Designing a minibinder against a bacterial DUF5678 domain

A phenylalanine stands on a helix of this target, a bacterial DUF5678 domain-containing protein, with a short strand nearby and a leucine-rich tail beyond it. Facing this site is an 87-residue minibinder. All structures and outcomes here are computed, and none comes from an experiment.

The target sequence is: MVPQQKRKHSDFNWLNKNMHKLQNSYAGKVIAVVNKTVSAGKTALEAYNKSKKLFPFQEPLMSAVPSKDCLLL

The starting binder is: MRSEKLKEFLRSIYQMLYLMMGEDRSKEKKEEIERLLEEFIEALEKGDYEKAKEVFEKLQKLLPNATLYFTVKGGGIFIAAYPNRSN

In silico complex, binder last:
């Protein structure tokens, strides 16, 4: 089993690498990520709860996914 | 002036950060989270990445039950939070 600290970095690295795909699929939603598996919801609690149903003993990496038009320029 | 989509995005970030608050769910803590996030976004809009990092570290200290990350790429931002089981 991968240690919790090592999994945090791995999940965030995966999120960072897949940012474009995640925006295409989950724009405007909150996602919860465990081992590259994405659970999504309109709220953070919904996404978290979906993830806990799939992975009851693991904490997900949570992220709000911006829409493509939501840029800080 | 902020677009409706940016407002919706900020609301989603607030919801995520509120989930990470732990036992202290006071109005005062929620207001401080909001103030710090607003300062963080403002610093990014000005291109002041050193200030943005400083403010983000303050936000991290306010939420000890989570590990916070951000990345800026192509003018966009992702903010992520990993819940820590400290209790």
């Amino acid at each position: 089993m991968v240690p919790q600290q090592k999994r945090k970095h791995s999940d965030f690295n995966w999120l960072n690498k897949n940012m474009h795909k995640l925006q295409n699929s989950y724009a405007g939603k909150v996602i919860a990520v465990v081992n590259k598996t994405v659970s999504a919801g309109k709220t953070a609690l919904e996404a978290y709860n979906k993830s806990k149903k799939l992975f009851p003993f693991q904490e997900p990496l949570m992220s709000a996914v911006p829409s493509k038009d939501c840029l800080l320029l | 002036m902020r677009s409706e989509k940016l407002k919706e995005f900020l609301r989603s970030i607030y919801q995520m950060l509120y989930l990470m608050m732990g036992e202290d769910r006071s109005k005062e803590k929620k207001e401080e989270i909001e103030r710090l996030l607003e300062e963080f976004i403002e610093a990014l809009e000005k291109g002041d990445y050193e200030k943005a990092k400083e403010v983000f570290e303050k936000l991290q200290k306010l939420l000890p039950n989570a590990t916070l990350y951000f990345t800026v790429k192509g003018g966009g931002i992702f903010i992520a939070a990993y819940p820590n089981r400290s209790n």

The binder's second strand forms backbone hydrogen bonds with target M62 and S63 and lays side chains against that phenylalanine, F12. Its first helix runs from the target's tail to A44 and Y48. Each round alters the running best, initially the starting design, and is judged against it. Substitutions always refer to the binder.

What does K5R do to a first-helix lysine that forms a salt bridge with target D69? Predicted binding is unchanged. Arginine keeps the bridge and also rests against D69, so either positive side chain seems to serve. The lysine stays.

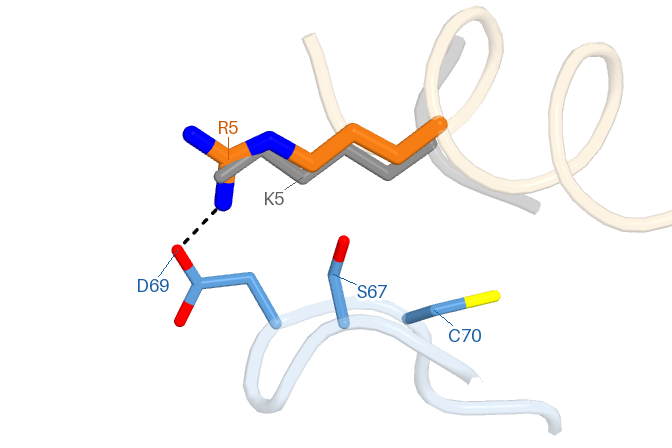
K5R near target S67, D69 and C70, with the old side chain gray, the new one orange and target residues blue. Throughout, dashed lines are the polar contacts of just the one model drawn; a bond that most other predictions lack is treated as absent in the text.

What about E45K, a charge reversal on the second helix where glutamate only grazes target L72? It makes no difference to predicted binding and is not kept. Lysine just brushes target L72 and L73, which probably care little which charge sits at their edge.

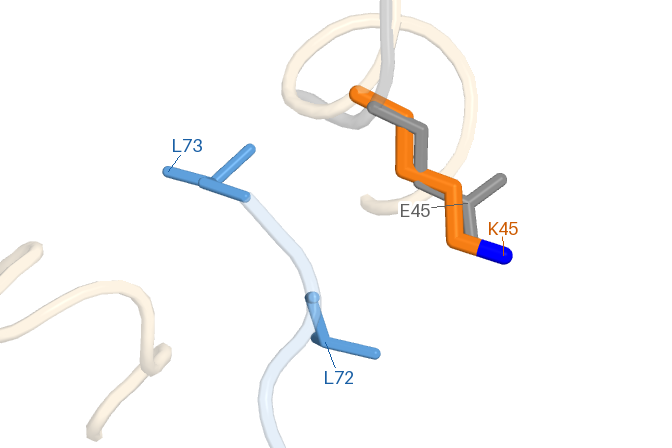
E45K beside target L72 and L73.

On the second strand, a glycine lies just within reach of target L71, so what follows from G76I? The substitution is predicted to improve binding and enters the running best. Isoleucine packs against target P66, K68 and L71. It likely covers surface that glycine leaves bare, and its branched shape suits a strand.

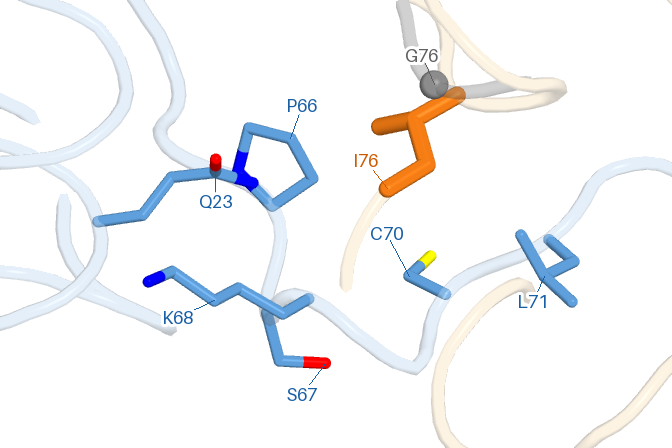
G76I with target P66, K68, L71 and their neighbors.

How does L19Y fare, replacing a first-helix leucine that rests on target A44 and Y48? Predicted binding is reduced, so leucine remains. Tyrosine contacts target A44 and L45 but leaves Y48, and binder Q15 loses its hydrogen bond to the backbone of target A44. The ring may be too bulky to sit where leucine does.

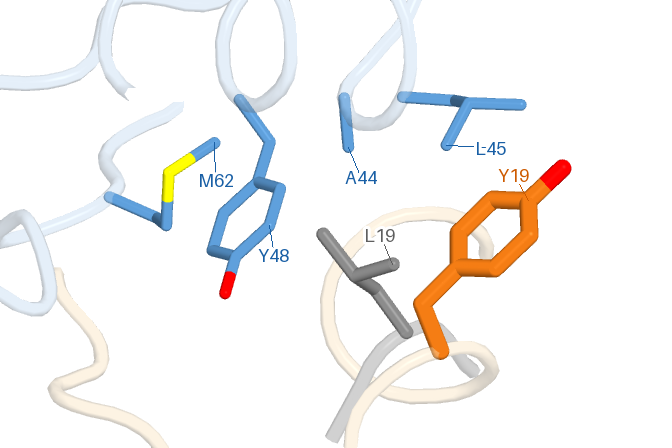
L19Y among target A44, L45, Y48 and M62.

Does E8Q matter, at a first-helix glutamate with no steady target contact? Predicted binding holds level, and the running best stands. Glutamine finds no partner either, so this charge appears to contribute little.

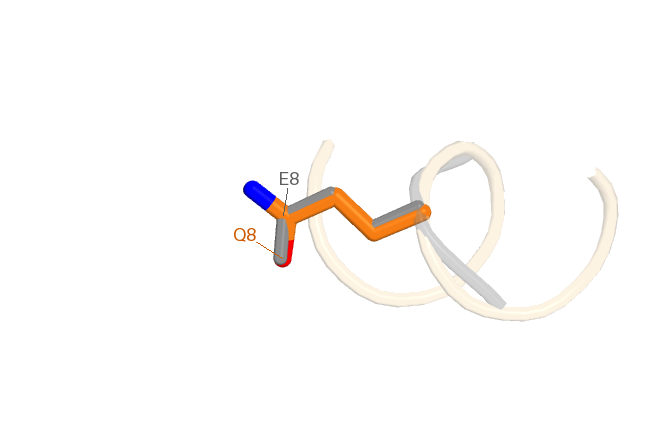
E8Q, with no target residue close enough to draw.

What happens with I77L+F78Y+A80L on the second strand? Binder I77 lies against target L72, binder F78 against target M19, Q23 and P66, and binder A80 against target F12 and L61. Together the substitutions are predicted to improve binding, and all are carried forward. The new L77 still meets target L72, Y78 keeps the ring's contacts while adding a hydrogen bond to target Q23, and L80 extends to target L15. Fuller hydrophobic packing and the added bond are both plausible causes, but this round cannot divide the credit.

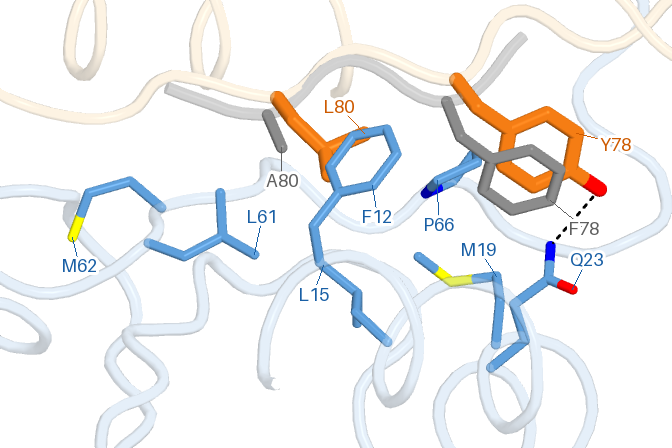
A80L and F78Y with target F12, L15, M19, Q23, L61 and P66.

What comes of E45M, at the glutamate skirting target L72? Predicted binding falls sharply, and the substitution is dropped. Methionine only grazes target L73, while binder K5 loses its salt bridge to target D69 and binder L6 loses target L72. Since lysine was tolerated here, loss of the negative charge is an unlikely explanation. A hydrophobic side chain may instead draw the tail out of position.

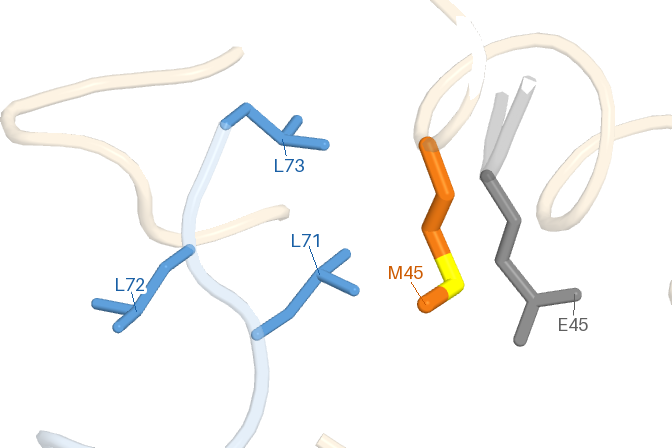
E45M near target L71, L72 and L73.

And L44F, where a second-helix leucine presses on target L72? This is predicted to impair binding severely, so leucine stays. Phenylalanine packs on target L73 instead, binder V72 loses target L72, and the salt bridge to target D69 disappears. The larger ring seems to displace the tail.

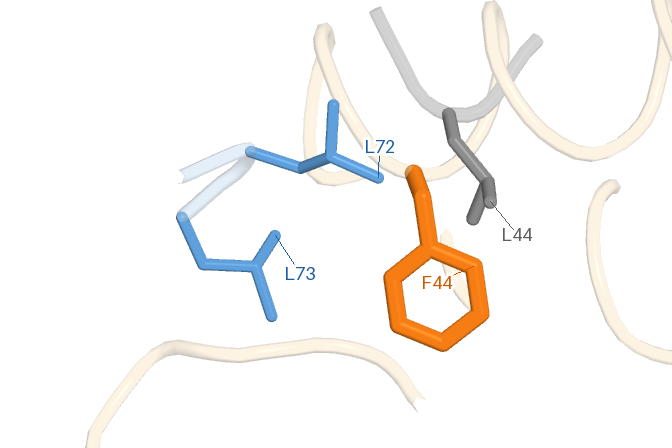
L44F beside target L72 and L73.

What is the effect of M20Q, on a first-helix methionine lying against target M62? Predicted binding declines, and methionine is retained. Glutamine hardly reaches target M62, and its polar amide is probably a poorer match for that nonpolar side chain.

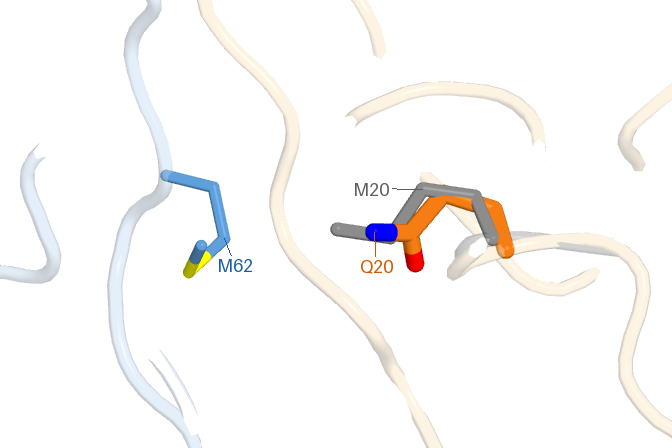
M20Q next to target M62.

How about T67K, at a first-strand threonine with no lasting target contact? Predicted binding is improved, and the lysine joins the running best. It makes no steady contact either. Elsewhere, binder L19 and P83 gain target M62 as binder M20 lets go of it, and P83 trades target E59 for Y48. The effect may be indirect, as these contacts do not clearly explain it.

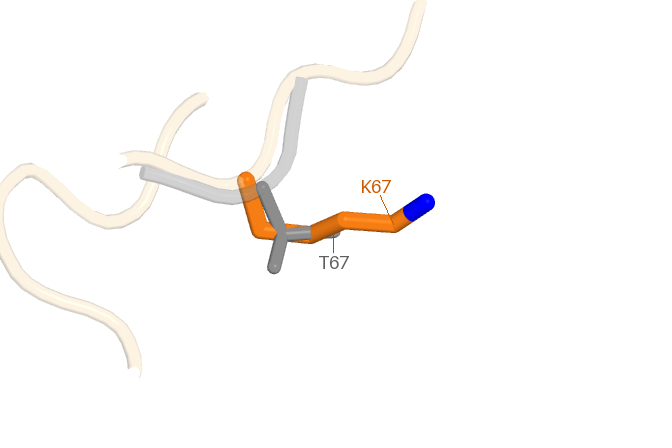
T67K, with no target residue near enough to show.

What does Y78I do, given that the tyrosine packs on target M19, Q23 and P66 and hydrogen bonds to Q23? It is predicted to impair binding and is set aside. Of those partners, isoleucine keeps only M19. Both phenylalanine and tyrosine span this patch, which suggests that an aromatic ring's reach matters.

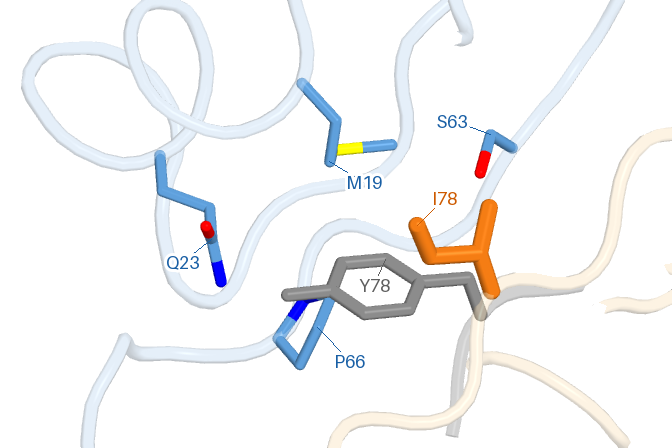
Y78I with target M19, Q23, S63 and P66.

Where does S12N+Y14L+E45M lead? On the first helix, binder S12 lightly touches target G28, V30 and A64, and binder Y14 has no steady partner, while binder E45 grazes target L73. Predicted binding is reduced, and none of the three is kept. Asparagine hydrogen bonds to the backbone of target G28 and packs on V30, leucine finds no partner, and methionine skims the tail. Binder L44, V72 and G75 all lose their contacts with target L72. A shifted tail may again be responsible, though no single substitution can be blamed.

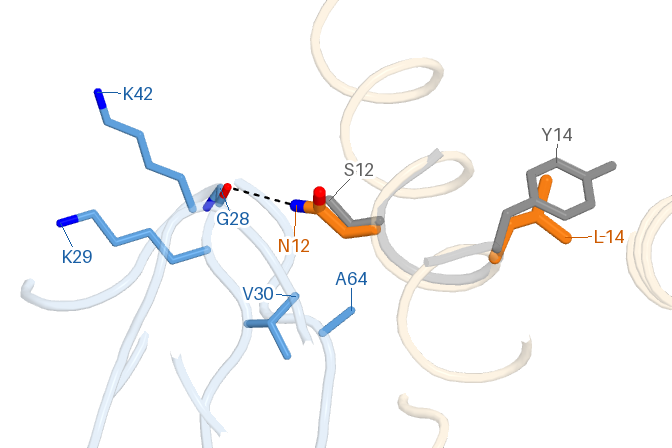
S12N and Y14L near target G28, V30 and A64.

What of Y82E, where a second-strand tyrosine packs on target K8, P60 and L61 and hydrogen bonds to the backbone of K8? A large loss of binding is predicted, and tyrosine stays. Glutamate keeps only the packing on target K8, and binder N84 and N87 lose contacts with target E59 and K8, respectively. The ring probably anchors this end of the interface in a way a smaller, charged group cannot.

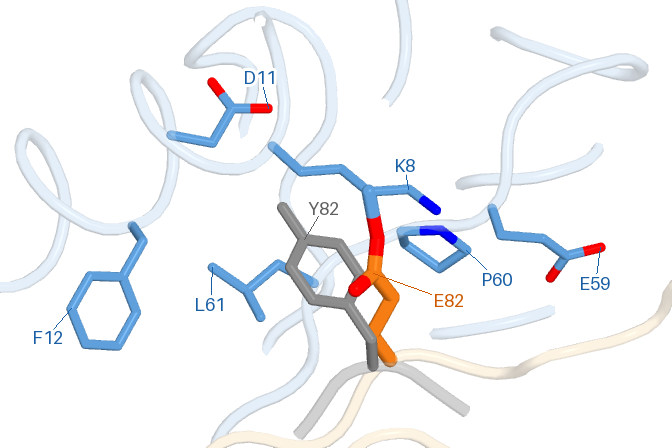
Y82E among target K8, E59, P60 and L61.

How does S12N behave alone, at the serine just touching target G28, V30 and A64? Predicted binding weakens, so serine remains. Asparagine again bonds to the backbone of target G28 and meets V30, while binder V72 loses target L72. The new bond may not repay the cost of fitting a larger polar group here.

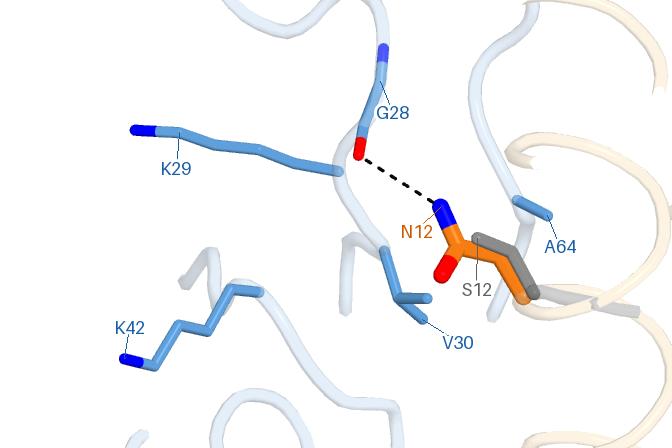
S12N alone, near target G28, V30 and A64.

What follows from L80A, which puts alanine back where leucine contacts target F12, L15 and L61? The reversal is predicted to impair binding, and leucine is kept. Alanine touches target F12, L61 and S63 but cannot reach L15. This isolates a benefit from leucine, most likely better filling of the hydrophobic pocket.

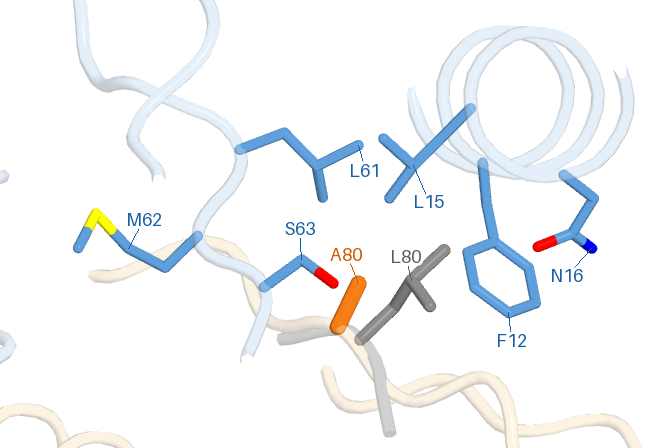
L80A with target F12, L15, L61 and S63.

What does M16I+Y78I+Y82E bring? Binder M16, on the first helix, rests on target M62 and S63; binder Y78 spans target M19, Q23 and P66; and binder Y82 lies on target K8, P60 and L61. Predicted binding is reduced, leaving the running best in place. The new I16 adds target V30 and A64, I78 keeps only target M19, and E82 forms a salt bridge with target K8. Losing both rings likely outweighs these gains. The drop is smaller than with Y82E alone, but the effect of M16I is not isolated.

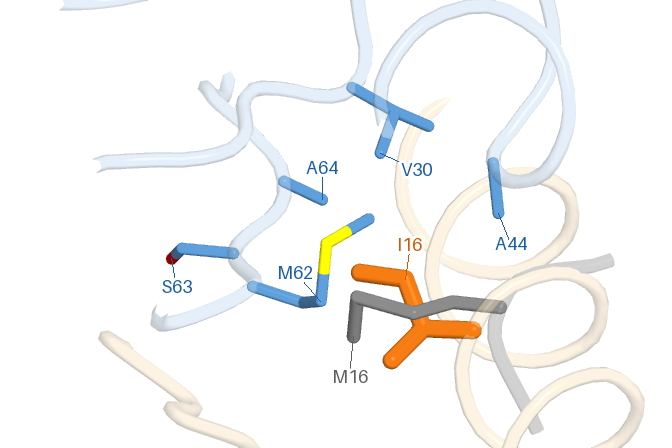
M16I with target V30, M62, S63 and A64.

Does K73A make a difference, at a first-strand lysine without a steady target contact? Predicted binding drops, and lysine stays. Alanine has no partner either, but binder Y78 loses target Q23 and binder V72 loses target L72. The lysine may help position its neighbors, though its own contacts offer no explanation.

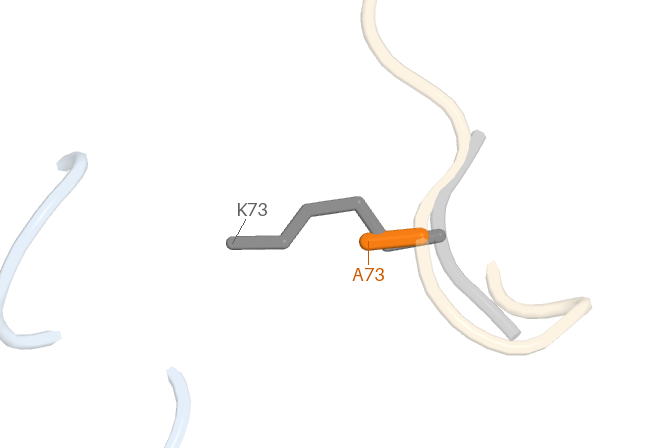
K73A, with no target residue close enough to draw.

The best design overall carries T67K+G76I+I77L+F78Y+A80L. It is predicted to bind far better than the starting design, and its interface is modelled with confidence.

Its sequence is: MRSEKLKEFLRSIYQMLYLMMGEDRSKEKKEEIERLLEEFIEALEKGDYEKAKEVFEKLQKLLPNAKLYFTVKGGILYILAYPNRSN

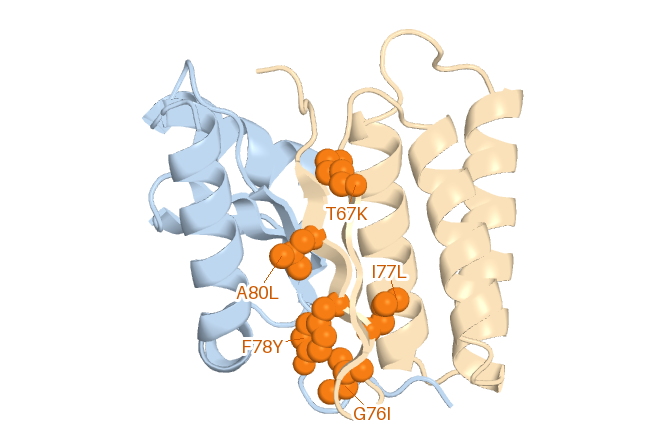
The final complex, with the target pale blue, the binder pale orange and side chains that differ from the start as orange spheres.

What, then, does this target want? The predictions favor a binder strand that pairs with target M62 and S63 and carries substantial side chains. These are isoleucine at binder 76 against target P66 and K68, an aromatic ring at 78 across target M19, Q23 and P66, leucine at 80 among target F12, L15 and L61, and tyrosine at 82 against target K8, P60 and L61.

Around that strand, they favor leucine at binder 19 near target A44 and Y48, methionine over glutamine at 20, and serine over asparagine at 12. The target's L72 is held by binder L6, L44, V72 and L77 and by a backbone bond from binder G75, while either lysine or arginine suits binder 5, opposite target D69. Lysines at binder 67 and 73 are also preferred, for reasons that remain unclear.

The predictions argue against aromatic bulk at binder 19 or 44, methionine at 45, shrinking the side chain at 80, and trading the ring at 78 for isoleucine or the one at 82 for glutamate. They also warn that a new hydrogen bond or salt bridge need not help when existing packing is lost along the way.